# Antibody Fv variants against a Roseobacteraceae carrier domain-containing protein

The target, a carrier domain-containing protein from Roseobacteraceae: MADDVRDKVILIVQDTLRAESGRDDLLVAPEDSMDTVPEWDSLNFMRVFLSINEAFEITPDFDDAIHYTSVAKLTDFLREQVT

The starting Fv, numbered sequentially along each chain: VH: QVQLQQSGGGSVKPGGSLKLSCSASGFSVSTSWMSWVRQTPEKRLEWVASMYRQTYRFYPDTVKGRFTISRDTVKNIVYLQMSSLRSEDTAMYYCVREKNHDLYWGQGTTVTVSS VL: DVLLTQTPLSLPVSLGEQASISCRSSQSVLSDIFDGLIEWYLQKPGQSPKLLIYKMSERASGVPDRFSGSGSGTDFTLKISRVEAEDLGIYYCFQPLFTSATFGGGTKLEIK

Backbone model:
């Protein structure tokens, strides 16, 4: 339940970063962020931002960008959006 | 091996239309950031369209409403539909894939718009 | 839209000299998250552009250490410490962002 949003976030981030980096074995954990995953850099932030918004049917808004920098921040933000 | 093979250019009068094709191999266009970039006779590079995932399509104001990027994910082809063409649209058009902070370019297709 | 202004448009040099190319953006590229997204490309005659520098200062694979990028805010610089014949061509700065990817106007590096 509370983990459904987080699990979806992890999957999307992981799949996006794998596609962009070619690292098919890349794993993303609940504590991960742009600071802990080298492949999650500024360019790939944009890929993650767009992919998450598409999956959750949210119109992209760059005022929200700060919430998309870690699994934890993103999960908290999205829980507010889907409730 | 990543390859982008382009076709569909040519000469057309102002107000005309053309559709460019970009056949991709070695990767899927459905999971890639795909773009069209043109190089003018003056050697300026100009981005003219991008697409990403299912819903994202982006255009600069100079071509918005006249150009449409699309794809066929079964055939793995990216298209650029150009309409209401102007003389300033004359350029070499490149299909481009962006991955790992690098641009992978097709061979280019010439479009000439002249009266 | 972000506009990238390159200077100079033409840069004649002697082999072995240092070259410096400037790129100025019309506005900062989004908040702290996007600092330093500027890339530099070299287009040699008859070829497509090739990546030299990404994230403002990171050299792409196989790029010699005589190439360096730097900058802050809206002002970015590409330097070549000792120009070699293979360095000749047109240099472009590029901003890869999502809503308006833009190229600078180009700088032709040529022999005096």
């Amino acid at each position: 339940m509370a983990d459904d949003v987080r699990d979806k976030v992890i999957l999307i981030v992981q799949d996006t970063l794998r596609a962009e980096s070619g690292r098919d074995d890349l794993l993303v954990a609940p504590e991960d962020s742009m600071d802990t995953v080298p492949e999650w850099d500024s360019l790939n932030f944009m890929r993650v931002f767009l992919s998450i918004n598409e999956a959750f049917e949210i119109t992209p808004d760059f005022d929200d960008a700060i919430h998309y920098t870690s699994v934890a921040k993103l999960t908290d933000f999205l829980r507010e959006q889907v409730t | 091996q990543v390859q982008l093979q382009q076709s569909g250019g040519g000469s057309v009068k102002p107000g005309g239309s053309l559709k460019l094709s970009c056949s991709a191999s070695g990767f899927s266009v459905s999971t890639s950031w795909m773009s069209w970039v043109r190089q003018t006779p003056e050697k300026r590079l100009e981005w003219v369209a991008s697409m990403y995932r299912q819903t994202y399509r982006f255009y600069p104001d100079t071509v918005k409403g006249r150009f449409t990027i699309s794809r066929d994910t079964v055939k793995n082809i990216v298209y650029l539909q150009m309409s209401s063409l102007r003389s300033e649209d004359t350029a070499m058009y490149y299909c481009v894939r962006e991955k790992n902070h690098d641009l992978y370019w097709g061979q280019g297709t010439t479009v000439t718009v002249s009266s | 839209d972000v506009l990238l202004t390159q200077t100079p448009l033409s840069l004649p040099v002697s082999l072995g000299e240092q070259a410096s190319i400037s790129c100025r953006s019309s506005q900062s590229v989004l908040s702290d998250i996007f600092d330093g997204l500027i890339e530099w490309y070299l287009q040699k005659p008859g070829q497509s552009p090739k990546l030299l520098i990404y994230k403002m200062s990171e050299r792409a694979s196989g790029v010699p250490d005589r190439f360096s990028g730097s900058g802050s805010g809206t002002d970015f610089t590409l330097k070549i410490s000792r120009v070699e014949a293979e360095d000749l061509g047109i240099y472009y700065c590029f901003q890869p962002l999502f809503t308006s990817a833009t190229f600078g106007g180009g700088t032709k590096l040529e022999i005096k």

All structures and binding outcomes here are computer predictions, not measurements.

## Heavy-chain T55Y

What does heavy-chain T55Y do in CDR-H2? Predicted affinity falls. Threonine hydrogen-bonds to target E54 through both backbone and side chain, whereas tyrosine keeps only the backbone bond and the packing. The short reach of threonine's hydroxyl probably suits this glutamate. The starting design remains the running best.

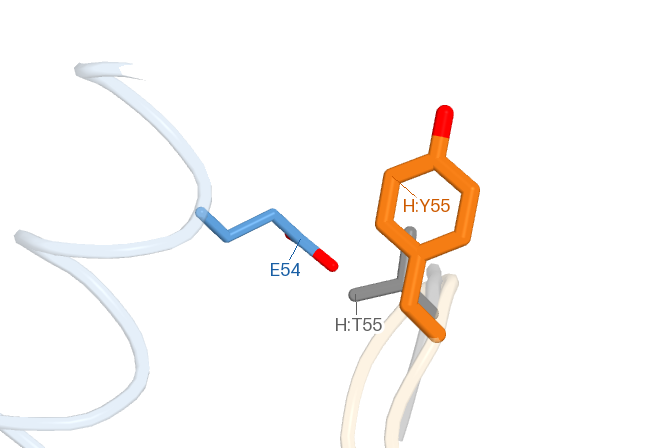
Heavy-chain T55Y beside target E54, with the old side chain gray, the new one orange and target residues blue. Throughout, dashed lines are the polar contacts of just the one model drawn; some don't hold up in repeat predictions, and the text doesn't count them.

## Heavy-chain E98A

How does CDR-H3 respond to heavy-chain E98A? With a predicted gain, making this variant the running best. Glutamate packs on target L43 and forms a salt bridge with target R47, while alanine only grazes the target. Heavy-chain W33 also loses its packing on R47.

In exchange, heavy-chain N100 gains backbone hydrogen bonds to target E20 and R47 and a side-chain bond to target N44. A smaller residue may let the loop settle into contacts worth more than the salt bridge.

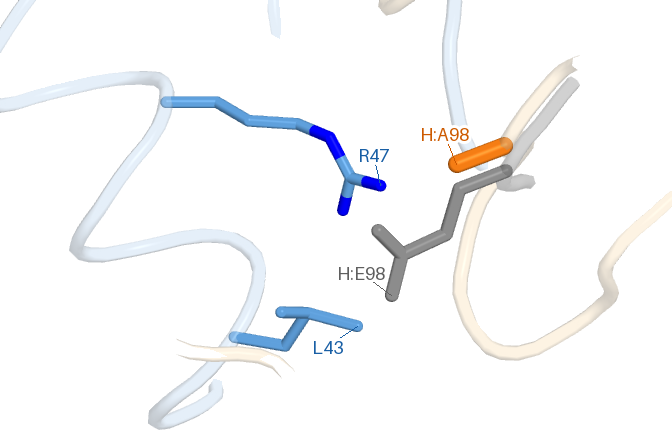
Heavy-chain E98A with target L43 and R47.

## Light-chain L30K + F98Y

What follows from light-chain L30K + F98Y, in CDR-L1 and CDR-L3? Predicted affinity hardly moves, and the running best stands. Tyrosine covers target M46, L50 and F62 just as phenylalanine does. Lysine gives up leucine's packing on F62, and light-chain I33 loses its backbone hydrogen bond to target S42. Those contacts seem dispensable here.

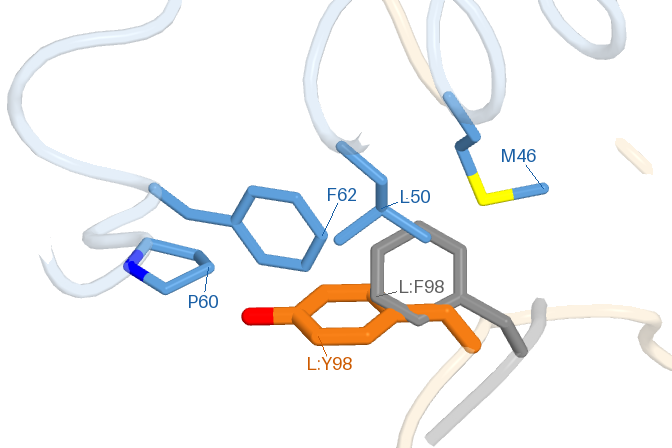
Light-chain F98Y with target M46, L50, P60 and F62.

## Light-chain F34G + L37I

How does light-chain F34G + L37I fare in CDR-L1? The calculation disfavors it, so it is dropped. F34 lies against target F45 and M46, and L37 against target S42, but their replacements merely brush S42. Light-chain I33 loses its bond to S42, and light-chain F98 leaves M46. Uncovering a hydrophobic patch is a plausible cost, though neither replacement is tested alone.

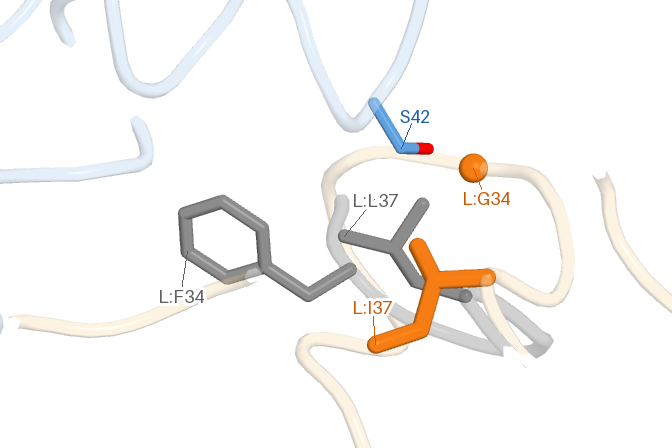
Light-chain F34G + L37I near target S42, with the old binder laid onto the new pose.

## Light-chain F34Y + F98L

And light-chain F34Y + F98L? This variant is inferior by the score and is set aside. Tyrosine preserves the packing of position 34 on target F45 and M46. Leucine at 98 scarcely reaches M46, where phenylalanine spans target M46, L50 and F62. That lost coverage may explain the result, but the added hydroxyl at 34 could also contribute.

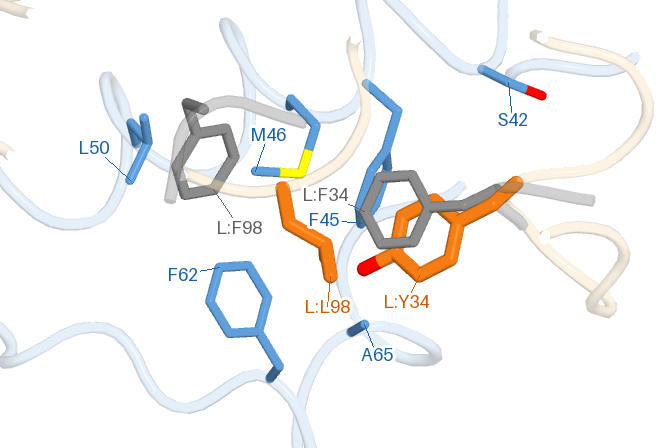
Light-chain F34Y + F98L with target S42, F45, M46, L50, F62 and A65.

## Heavy-chain A98Y

What happens in CDR-H3 with heavy-chain A98Y? Predicted affinity falls sharply, and alanine stays. Tyrosine adds packing on target L43, and heavy-chain K99 gains a hydrogen bond to the backbone of target A19. However, K99 stops packing on target E20, and heavy-chain N100 loses its bonds to target E20 and N44. With alanine ahead of both glutamate and tyrosine, bulk here appears to displace the rest of the loop.

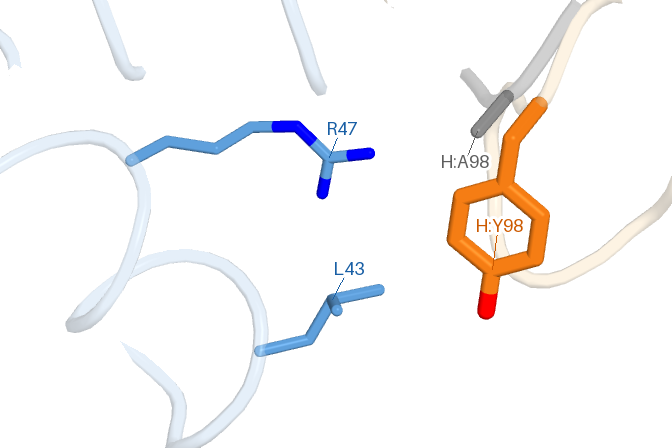
Heavy-chain A98Y with target L43 and R47.

## Heavy-chain N100L + light-chain F98Y

Where does heavy-chain N100L + light-chain F98Y lead? To a large predicted loss, leaving the running best unchanged. Leucine makes none of N100's hydrogen bonds to target E20, N44 and R47. The light-chain ring shifts from target M46, L50 and F62 to L43, while heavy-chain K99 and H101 and light-chain P96 lose packing. Since F98Y was tolerated alongside L30K, suspicion falls on leucine in this polar site.

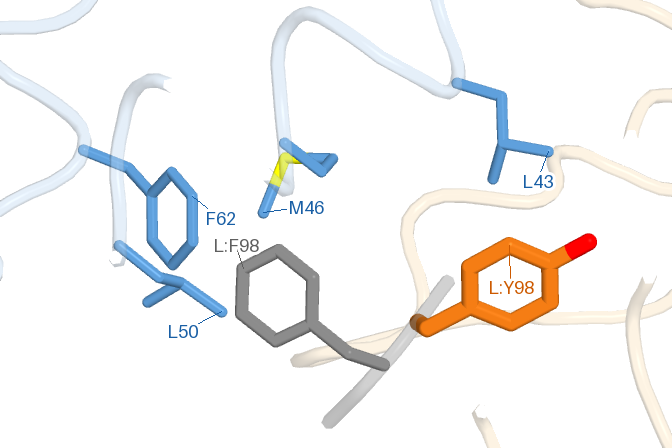
Light-chain F98Y with target L43, M46, L50 and F62.

## Light-chain L30M + K55H

What comes of light-chain L30M + K55H, in CDR-L1 and CDR-L2? The pair is predicted to be tolerated, without displacing the running best. Methionine loses leucine's contact with target F62, and light-chain L37 comes off target S42. Histidine still packs on target D41 but lacks lysine's salt bridge, suggesting that this charge pair adds little.

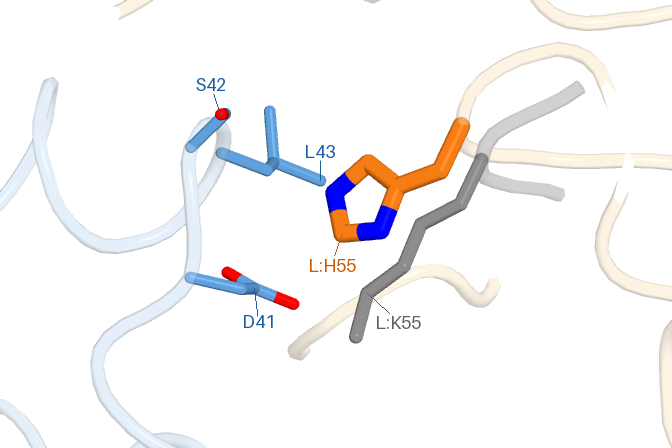
Light-chain K55H with target D41, S42 and L43.

## Heavy-chain S32Y + N100G

How do CDR-H1 and CDR-H3 take heavy-chain S32Y + N100G? Predicted affinity rises, and both replacements enter the running best. Tyrosine reaches target A19, where serine has no lasting contact. Glycine gives up asparagine's bonds to target N44 and R47 but pairs backbone to backbone with target E20, perhaps because it can approach more closely.

Heavy-chain W33 regains target R47. Heavy-chain R53 trades its packing on target S51 and salt bridge with target E54 for a hydrogen bond to target T16. The credit cannot be divided between the replacements.

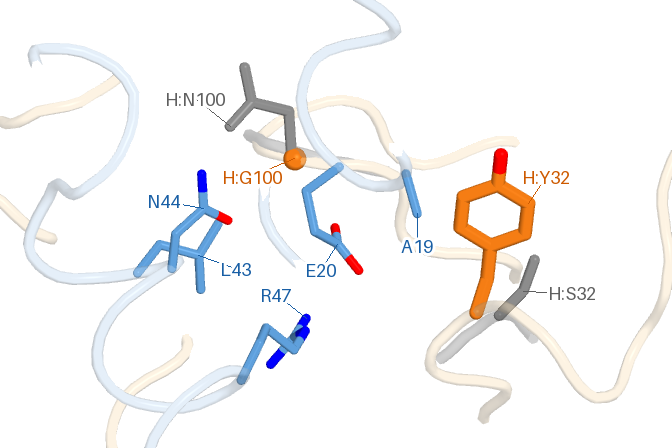
Heavy-chain S32Y + N100G with target A19, E20, L43, N44 and R47.

## Light-chain I33R

What is the effect of light-chain I33R in CDR-L1? It is predicted to be damaging, so isoleucine stays. Arginine keeps the backbone bond to target S42 and adds a salt bridge with target D35, but abandons isoleucine's packing on target M34, F45 and T69. The charge pair apparently cannot repay the lost nonpolar contact.

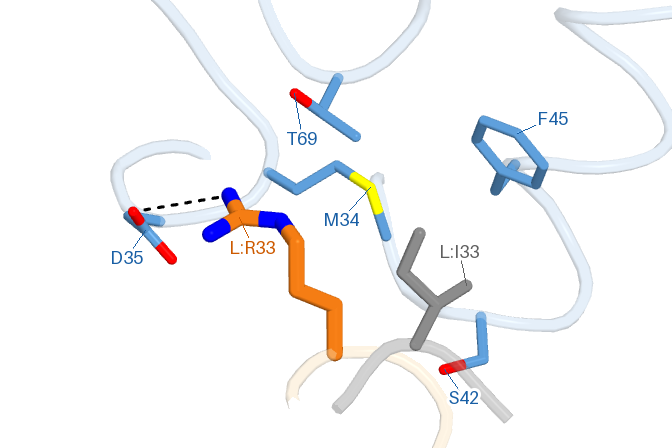
Light-chain I33R with target M34, D35, S42, F45 and T69.

## Heavy-chain Y56V + light-chain L37M

How does heavy-chain Y56V + light-chain L37M compare? It is far inferior by the score and is discarded. Methionine packs on target S42 and L43 as leucine does. In CDR-H2, Y56 hydrogen-bonds to the backbone of target L50 and E54 and packs on both and on target P60. Valine, short and without a hydroxyl, retains only the L50 packing, making it the likelier cause.

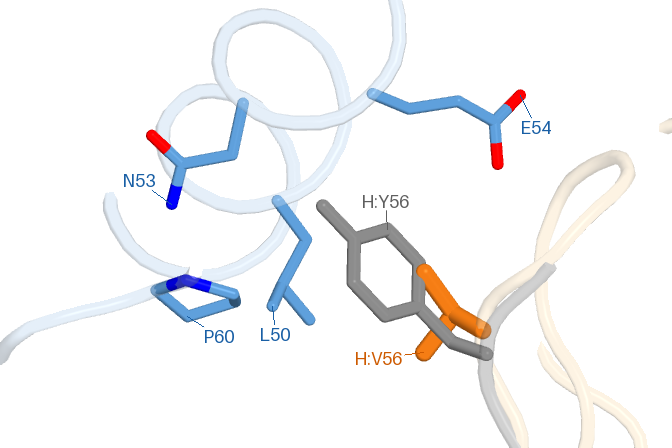
Heavy-chain Y56V with target L50, N53, E54 and P60.

## Heavy-chain T31F + T55V

What about heavy-chain T31F + T55V, in CDR-H1 and CDR-H2? The result is a predicted loss, and both threonines stay. Position 31 remains marginal, skimming target E20 instead of A19. Valine resembles threonine in shape but cannot make its side-chain hydrogen bond to target E54. This echoes T55Y, although T31F may share responsibility.

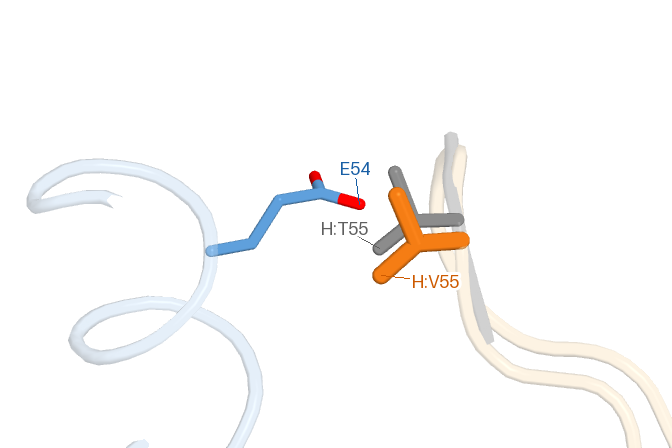
Heavy-chain T55V with target E54.

## Heavy-chain T31L + Y52R

What does heavy-chain T31L + Y52R bring to the same loops? The calculation strongly disfavors it, and the running best holds. T31 hardly meets target A19, whereas Y52 packs on target R47 and L50 and hydrogen-bonds to target S51. The variant has no reliable modelled placement, so its contacts cannot explain the result. Repulsion between the new arginine and R47 is only a possibility.

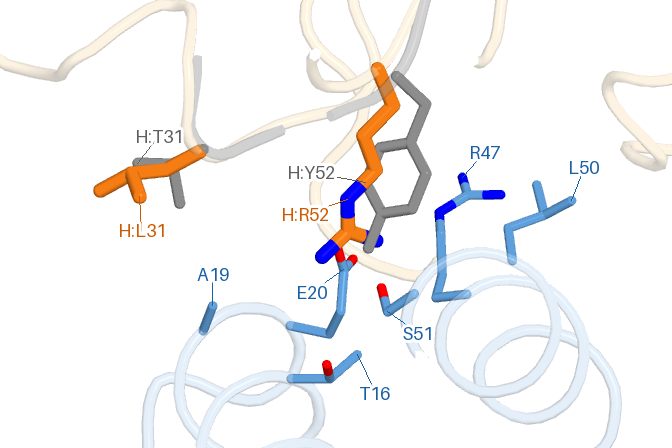
Heavy-chain T31L + Y52R laid onto the earlier design's pose, with target T16, A19, E20, R47, L50 and S51.

## Heavy-chain W33E + light-chain F98P

What results from heavy-chain W33E + light-chain F98P, in CDR-H1 and CDR-L3? The pair is predicted to be advantageous and joins the running best. Tryptophan's packing on target R47 and L50 disappears, and glutamate finds no stable partner. Proline keeps target M46 but loses F62.

Heavy-chain G100 gains a backbone hydrogen bond to R47, yet the contacts do not readily explain the gain. Proline might stiffen its loop, or glutamate might complement R47 from a distance. Neither replacement is isolated.

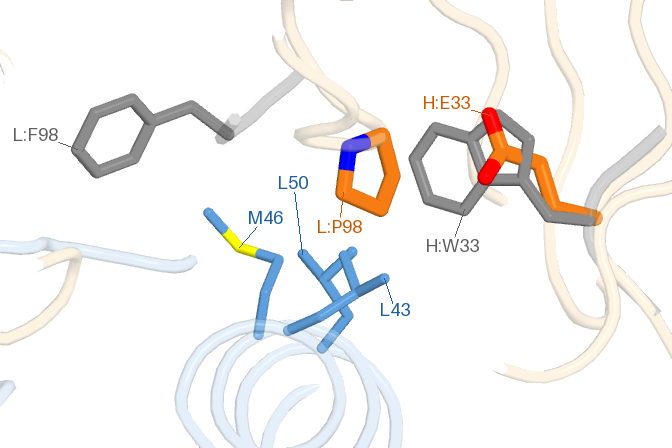
Heavy-chain W33E + light-chain F98P with target L43, M46 and L50, the old binder laid onto the new pose.

## Heavy-chain Y52F

What does heavy-chain Y52F change in CDR-H2? Predicted affinity stays about level, and tyrosine is retained. Phenylalanine loses the hydrogen bond to target S51 but still packs on target R47 and L50. Light-chain F34 picks up target F62, and light-chain T99 picks up target M46. The ring seems to matter more than its hydroxyl.

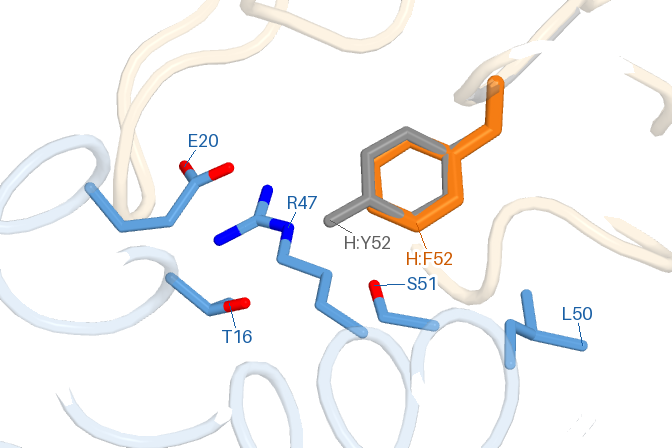
Heavy-chain Y52F with target T16, E20, R47, L50 and S51.

## The overall best design

The best design carries heavy-chain S32Y + W33E + E98A + N100G and light-chain F98P. Its predicted binding is far better than the starting design's, and its interface is modelled with confidence.

Its sequence: VH: QVQLQQSGGGSVKPGGSLKLSCSASGFSVSTYEMSWVRQTPEKRLEWVASMYRQTYRFYPDTVKGRFTISRDTVKNIVYLQMSSLRSEDTAMYYCVRAKGHDLYWGQGTTVTVSS VL: DVLLTQTPLSLPVSLGEQASISCRSSQSVLSDIFDGLIEWYLQKPGQSPKLLIYKMSERASGVPDRFSGSGSGTDFTLKISRVEAEDLGIYYCFQPLPTSATFGGGTKLEIK

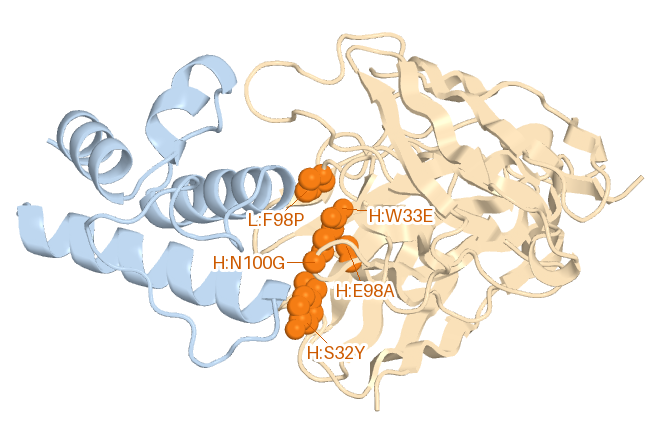
The final complex, with the target pale blue, the binder pale orange and side chains that differ from the start as orange spheres.

## What this target wants from a binder

Around target R47, L50 and E54, the predictions favor an aromatic ring at heavy-chain 52, threonine's hydroxyl at 55 and tyrosine at 56. In CDR-H3, they favor a small residue at 98 and backbone bonding from position 100 to target E20 and R47. Glycine serves there, paired with heavy-chain Y32 against target A19.

On the light chain, they favor hydrophobic I33 and F34 against target F45 and M46. Position 98 needs no ring when proline comes with heavy-chain E33, and positions 30 and 55 appear permissive.

The calculations argue against bulk at heavy-chain 98 and against trading light-chain I33's packing for a salt bridge. On the evidence of paired replacements, they also disfavor leucine at heavy-chain 100, arginine at heavy-chain 52, and stripping the ring from heavy-chain 56 or light-chain 34.